Supplementary Note: Sequential mutations in a computed binder of a GIY-YIG nuclease family protein

The target is a GIY-YIG nuclease family protein from Bacillales.

Target sequence: MREIDLLSFLDLFSSKVKGSLFLRGMKTNIETLRMDNSFIEEIKNECGIYYFIQDEQIVYVGRALPSVGLKSRILNQINAFGDTKWDTVINDNKTEIGVIIFEDFDQWYFISALEHFLIEKLERPIFNKRC

Starting design: QPSIETFWLSRNSDRASVLRLARKIAERYGAPSSRRHLVRLFRARGFSPDETERLVAEVHAEVLRRAARR

Predicted complex (target, then binder):
């Protein structure tokens, strides 16, 4: 499953919500993220969904609730060494990281539902199989 | 080339809903600090550059008036 599939399922999820979800996407790669603070600075106060892309495949989907935030979750994931398979993801400079930012803070309670919806629709990305 | 891409994922929303969100953003980040976010929001929703500037100024003025009523 690729990023275009994730974005299509996100659109499907949004169509089921009364009113509008206010979402903004951002994407970077491991090399840029480790060399430059700009991505981290943009998300440091934001919450939502994050996802990892390796070789054009979605390999992991996670969530960051307002209490923890996207910055903390992403930094924890890219520093979670010790699993030889995951290490191949975070040591690959071309690995991409995307976020779906919930611009309306009052909509935070949709975040966990969207995470589970995306994991199911993407047929459980390889690193989500333990959920 | 910078490897940071920003894109909008929201469907079209009515003007009132966009303005409510704009006010929440301005209240959270403060009038001067929210400007870039508000410009990005209004332009992504199809507002012209001139209308975007008017709306940003209006939202900032409203937030400052509310803060003064404290």
């Amino acid at each position: 499953m690729r990023e275009i599939d994730l974005l299509s399922f996100l659109d499907l999820f949004s169509s089921k919500v009364k009113g509008s979800l206010f979402l903004r996407g951002m994407k970077t790669n491991i090399e840029t993220l480790r060399m430059d603070n700009s991505f981290i600075e943009e998300i440091k106060n934001e919450c939502g969904i994050y996802y990892f892309i390796q070789d054009e495949q979605i390999v992991y989907v996670g969530r960051a609730l307002p209490s923890v935030g996207l910055k903390s979750r992403i930094l924890n994931q890219i520093n979670a060494f010790g699993d030889t398979k995951w290490d191949t993801v975070i040591n690959d400079n071309k690995t991409e990281i995307g976020v779906i930012i919930f611009e309306d803070f009052d909509q935070w309670y949709f975040i966990s539902a969207l995470e589970h919806f995306l994991i199911e629709k993407l047929e459980r990305p390889i690193f989500n199989k333990r959920c | 080339q910078p490897s940071i891409e920003t894109f909008w994922l929201s469907r079209n929303s009515d003007r009132a809903s966009v303005l409510r969100l704009a006010r929440k953003i301005a209240e959270r980040y403060g009038a001067p600090s929210s400007r870039r976010h508000l410009v990005r929001l209004f332009r992504a929703r199809g507002f012209s550059p001139d209308e975007t500037e008017r709306l940003v100024a209006e939202v900032h003025a409203e937030v400052l008036r509310r803060a003064a009523r404290r």

Every structure below is predicted, and every binding label derives from how the predicted interface scores, not from a measurement.

1. Design 1 carries the mutation T6S and matches the starting design in silico. T6 sits in the binder's N-terminal loop, where it lies against target R24 and M26. S6 keeps only light contact with R24, G25 and M26. Nearby, binder E5 loses its salt bridge with target K27, and binder L9 no longer reaches G25 or I100. Serine lacks threonine's methyl group, which probably accounts for the thinner contact at position 6, yet the prediction shows no net cost. The starting design remains the best design so far.

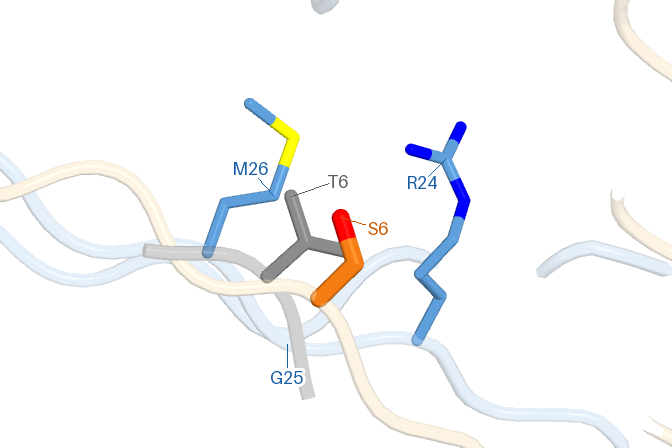
Close-up of T6S with target residues R24, G25 and M26; the old side chain is gray, the new one orange and the target blue. These views use one predicted model apiece and draw its polar contacts as dashes; the description keeps to bonds found in a majority of the models.

2. In design 2 the mutation is W8A, and the result is again level with the starting design in silico. W8, in the same binder loop, rests on target R24 and E103. A8 is far smaller and only grazes target L23. Elsewhere, binder R45 in helix 2 gains a salt bridge with E103, the acid that the tryptophan had covered. That new pairing of opposite charges may offset the lost aromatic surface. The starting design is still the one to beat.

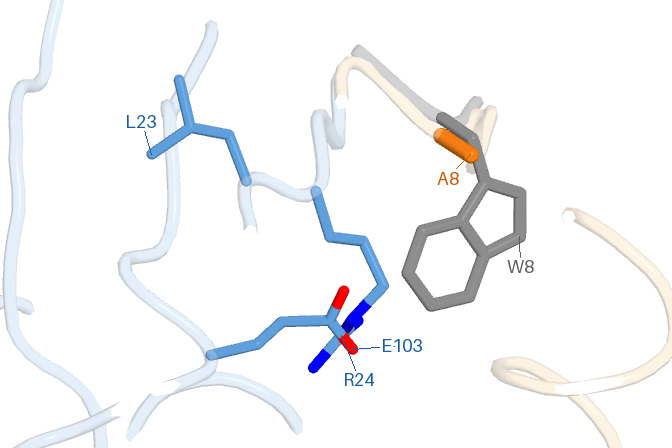
Close-up of W8A with target residues L23, R24 and E103.

3. Design 3 tests W8Y at the same loop position and neither outperforms nor underperforms the starting design in silico. Y8 still lies against target R24 but gives up E103. Around it, binder F7 gains contact with target L7 and I100, while binder L9 loses G25 and binder S13 loses its hydrogen bond to target S20. Tyrosine is also a large aromatic residue, so it plausibly does much of the tryptophan's work. The starting design carries forward.

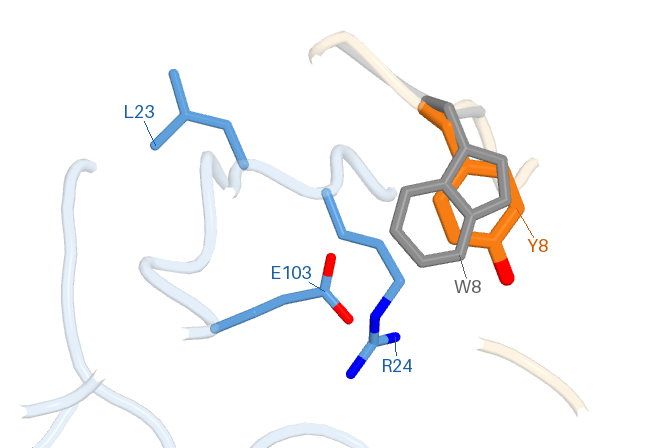
Close-up of W8Y with target residues L23, R24 and E103.

4. Three mutations come together in design 4: T6S, F7E and H37R. The combination matches the starting design in silico. S6 touches target G25 and M26 only lightly. F7 had paired backbone to backbone with target G25 and covered G25 and M26; E7 loses that pairing and makes slight contact with R24 and G25. In helix 2, H37 sat loosely near target E46, whereas R37 forms a salt bridge with it, though it also comes near the like-charged R24. Binder E5 loses its salt bridge with K27, and L9 loses G25 and I100. The gain in charge pairing may balance these losses, but the three mutations cannot be separated here. The starting design stays in place.

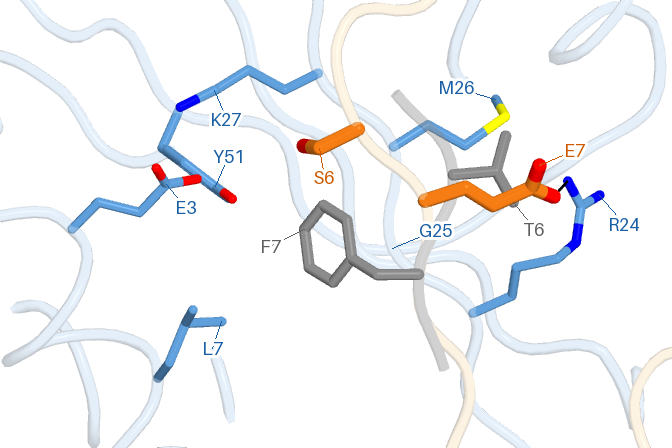
Close-up of F7E and T6S with target residues including R24, G25, M26 and K27.

5. R40I is the mutation in design 5, which underperforms the starting design in silico. R40, in helix 2 of the binder, lies along target R24 despite the like charge. With isoleucine there, the model no longer settles on a dependable arrangement, so the new contacts cannot be read. The change does remove a repulsive charge, but it puts a branched, greasy side chain in a charged neighborhood, which is a possible reason for the drop. The starting design is kept.

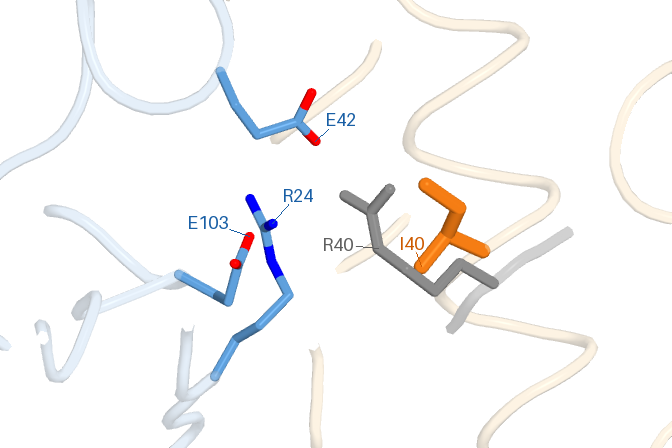
Close-up of R40I with target residues R24, E42 and E103.

6. Design 6, with the mutation F7V, performs on a par with the starting design in silico. F7 pairs through its backbone with target G25 and lies over G25 and M26. V7 loses all of this and only brushes target L23, and the salt bridge between binder E5 and target K27 goes too. Since a smaller hydrophobic residue costs nothing overall, the bulk of the phenylalanine probably contributes little. The best design so far is still the starting one.

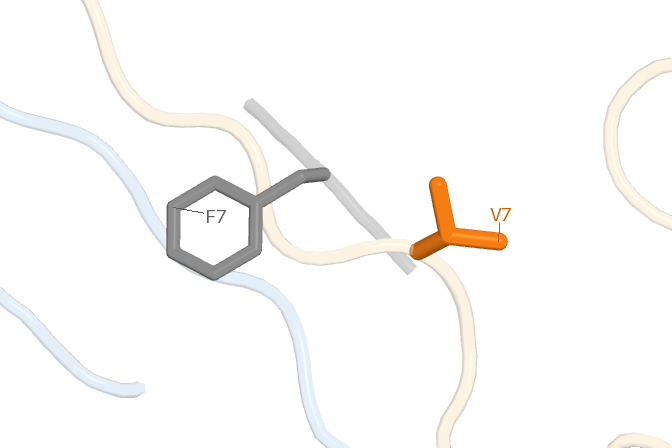
Close-up of F7V, with the old binder laid onto the new pose and no target residue near enough to be drawn.

7. Design 7 combines W8A, S13A and H37R, and it outperforms the starting design in silico. A8 makes no lasting contact with the target. A13, in the loop, gives up the hydrogen bond to target S20 but still rests on F22. R37, in helix 2, forms a salt bridge with target E46 and a side-chain hydrogen bond to the backbone of N45. Binder K24 also reaches F105, and binder R45 pairs with E103. The added positive charge facing target acids is a likely contributor, but W8A alone is neutral, and neither S13A nor H37R is tested alone. All three mutations are carried forward in the new best design.

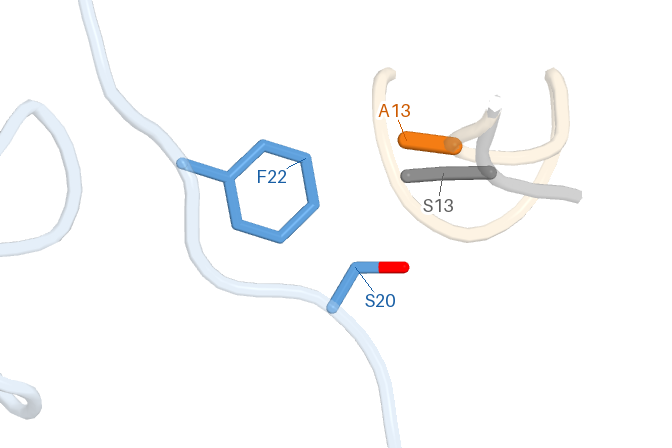
Close-up of S13A with target residues S20 and F22.

8. Added to design 7, the mutation R40A gives design 8, which outperforms it in silico. In design 7, R40 lies against target R24, a like charge, while also forming salt bridges with target E42 and E46. A40 keeps the contact with R24 and drops both salt bridges; binder E5 loses its pairing with K27 as well. Relief from repulsion at R24 may outweigh these losses. Isoleucine relieves it too yet fares worse in design 5, so small size seems to matter as well. R40A joins the best design so far.

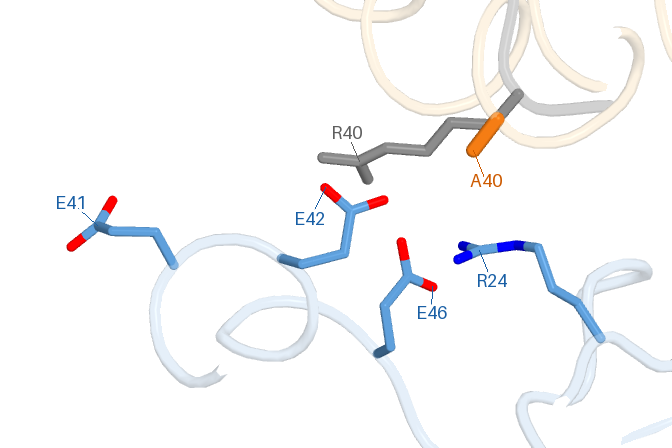
Close-up of R40A with target residues R24, E41, E42 and E46.

9. With the single mutation F7E, design 9 outperforms design 8 in silico. F7 pairs backbone to backbone with target G25 and lies against it. E7 keeps the backbone pairing but not the side-chain contact. The contacts show no new partner for the acid, so they do not explain the gain directly; a negative charge may simply suit a strand that carries R24 and K27. The same mutation came out neutral within design 4, where the backbone pairing was lost. Design 9 becomes the best design so far.

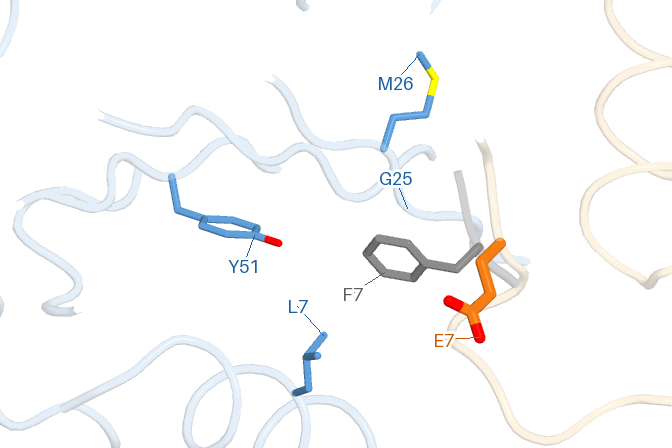
Close-up of F7E with target residues L7, G25, M26 and Y51.

10. Design 10 introduces E7F, S17F and L21F together, and it underperforms design 9 in silico by a wide margin. Before the change, E7 holds its backbone pairing with target G25, S17 in helix 1 lightly meets F22, and L21, also in helix 1, covers F22, E103 and D104. Afterwards no reliable pose remains from which to read contacts. Three added aromatic rings may be too bulky for the interface, but the mutations are not tested apart, and F7 was present in earlier best designs. Design 9 is retained.

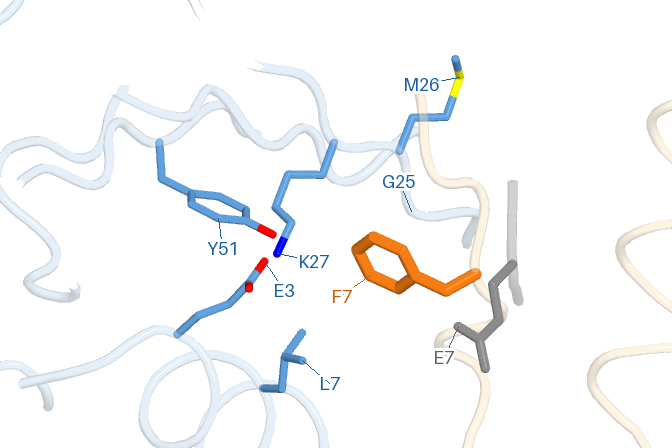
Close-up of E7F with target residues including L7, G25, M26 and K27.

11. L21A, the only mutation in design 11, leaves it far behind design 9 in silico. L21 faces the target from helix 1 and covers F22, E103 and D104. With alanine in its place, the predicted complex has no trustworthy pose. Alanine offers much less hydrophobic surface, which probably leaves F22 poorly covered. Design 9 continues as the best design so far.

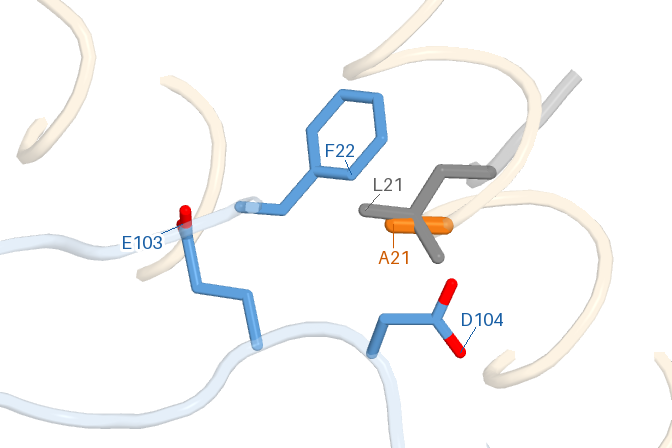
Close-up of L21A, laid onto the earlier design's pose, with target residues F22, E103 and D104.

12. For design 12 the mutation is A8F, and it underperforms design 9 heavily in silico. A8 only skims target L23 and R24. F8 gains a good deal of contact, with L7, L10, R24 and G25, and binder S10 and R45 both move onto F22. In exchange, binder T6 loses its hydrogen bonds to R24 and to the backbone of G25, along with its contact with M26. The large ring may displace the neighboring loop, so that added contact does not pay. Design 9 is unchanged as the best.

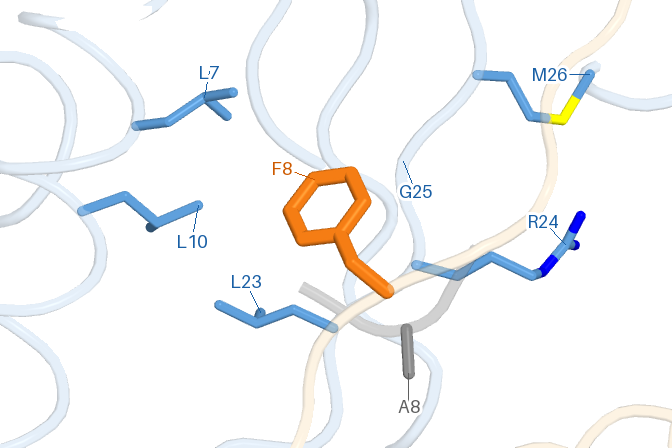
Close-up of A8F with target residues including L7, L10, R24 and G25.

13. Replacing the helix 2 arginine in design 13, by the mutation R37Y, makes it underperform design 9 by a large margin in silico. R37 forms a salt bridge with target E46 and a hydrogen bond to the backbone of N45. The tyrosine version yields no pose firm enough to interpret. Tyrosine carries no positive charge to answer E46, a likely part of the loss. Design 9 holds its place.

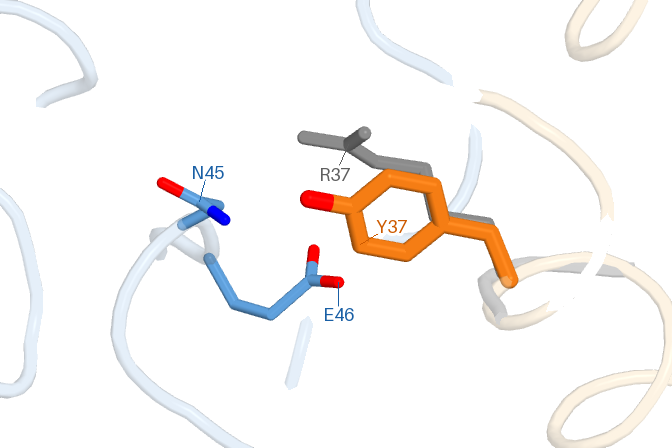
Close-up of R37Y, laid onto the earlier design's pose, with target residues N45 and E46.

14. The mutation in design 14 is I4M, and the design underperforms design 9 in silico, plainly but not drastically. I4, near the start of the binder's loop, lies against target M26, S38 and F39. M4 keeps S38 and F39 but loses M26. Both side chains are hydrophobic, so the difference probably lies in shape, methionine being longer and more flexible. The best design so far keeps its isoleucine.

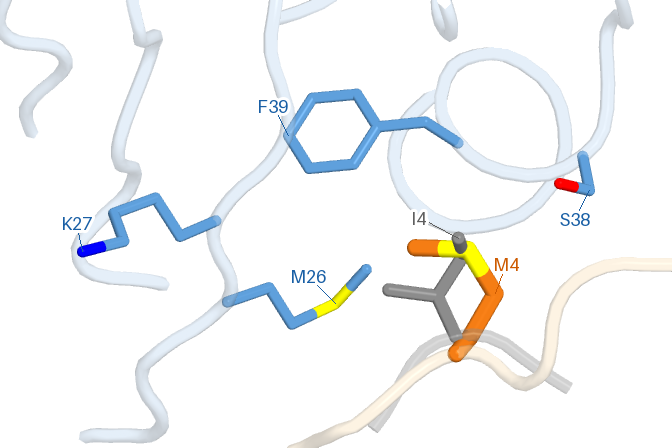
Close-up of I4M with target residues M26, K27, S38 and F39.

15. Design 15 pairs Q1S with S10G, and it outperforms design 9 in silico. Residue 1 has no lasting contact with the target before or after. S10, in the loop, makes a side-chain hydrogen bond to the backbone of target L21; G10 loses it and only lightly meets D11 and S14. Binder R11 also loses its salt bridge with D11. The contacts therefore do not explain the gain, and the two mutations are not tested separately. Both carry forward in the new best design.

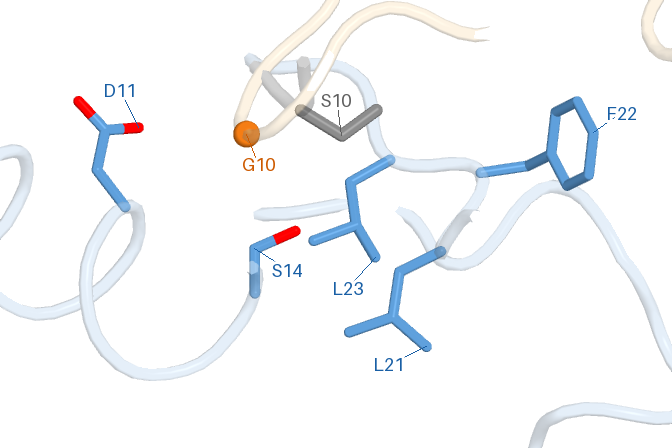
Close-up of S10G with target residues D11, S14, L21, F22 and L23.

16. Design 16 makes the mutation R45Q, and in silico it falls far short of design 15. R45, in helix 2, forms a salt bridge with target E103. With glutamine the model gives no settled pose. Glutamine is polar but uncharged, so it cannot replace that salt bridge, which is the probable weakness. Design 15 remains the best.

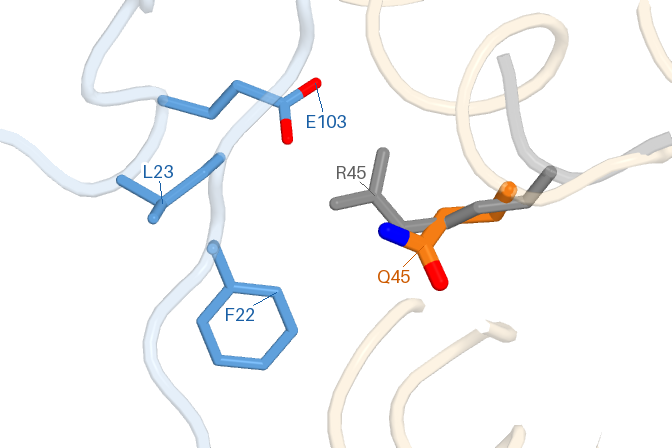
Close-up of R45Q, laid onto the earlier design's pose, with target residues F22, L23 and E103.

The best design overall is design 15, which outperforms the starting design by a wide margin in silico. It carries Q1S, F7E, W8A, S10G, S13A, H37R and R40A.

Final design: SPSIETEALGRNADRASVLRLARKIAERYGAPSSRRRLVALFRARGFSPDETERLVAEVHAEVLRRAARR

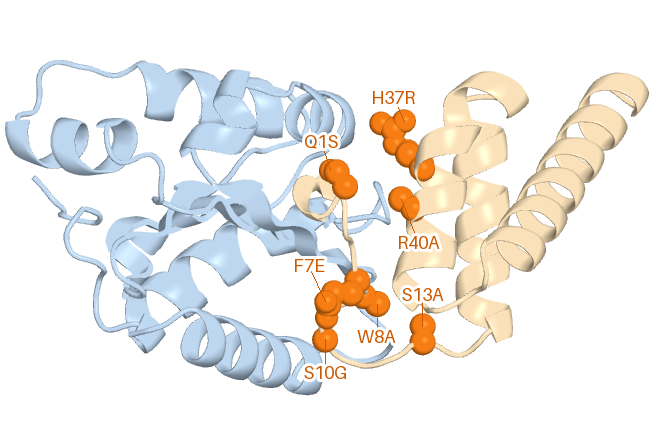
The whole final complex, with the target pale blue, the binder pale orange and the side chains that differ from the start as orange spheres.

What this target wants from a binder, as far as the predictions favor it, is a loop that pairs with its strand and two helices that answer its greasy and acidic patches. In the loop, L9 pairs by backbone with target L23 and fills a hydrophobic site around L7, L10 and I100, though it is never varied. Position 4 favors isoleucine over methionine. Position 7 tolerates phenylalanine or valine, and glutamate is better once the backbone pairing with G25 is kept. Position 8 needs no large side chain: tryptophan, tyrosine and alanine are equal in the starting design, and phenylalanine is harmful later.

In helix 1, position 21 needs a leucine-sized hydrophobic residue over F22; alanine fails there, and phenylalanine fails in a combination. K24 serves the acids D104 and D106, while R28 and Y29 cover F105.

In helix 2, positive charge belongs opposite the acids: R36 at E42, R37 at E46 and R45 at E103. Losing the charge at 37 or 45 is predicted to be very costly. Position 40, beside target R24, favors small alanine over arginine or isoleucine. The benefits of S13A, H37R, Q1S and S10G remain uncertain individually, because each appears only in combination.

The main things to avoid are uncharged replacements opposite the acids, a shortened side chain at 21, and bulk at 8 that disturbs T6. More contact is not in itself a sign of a better design.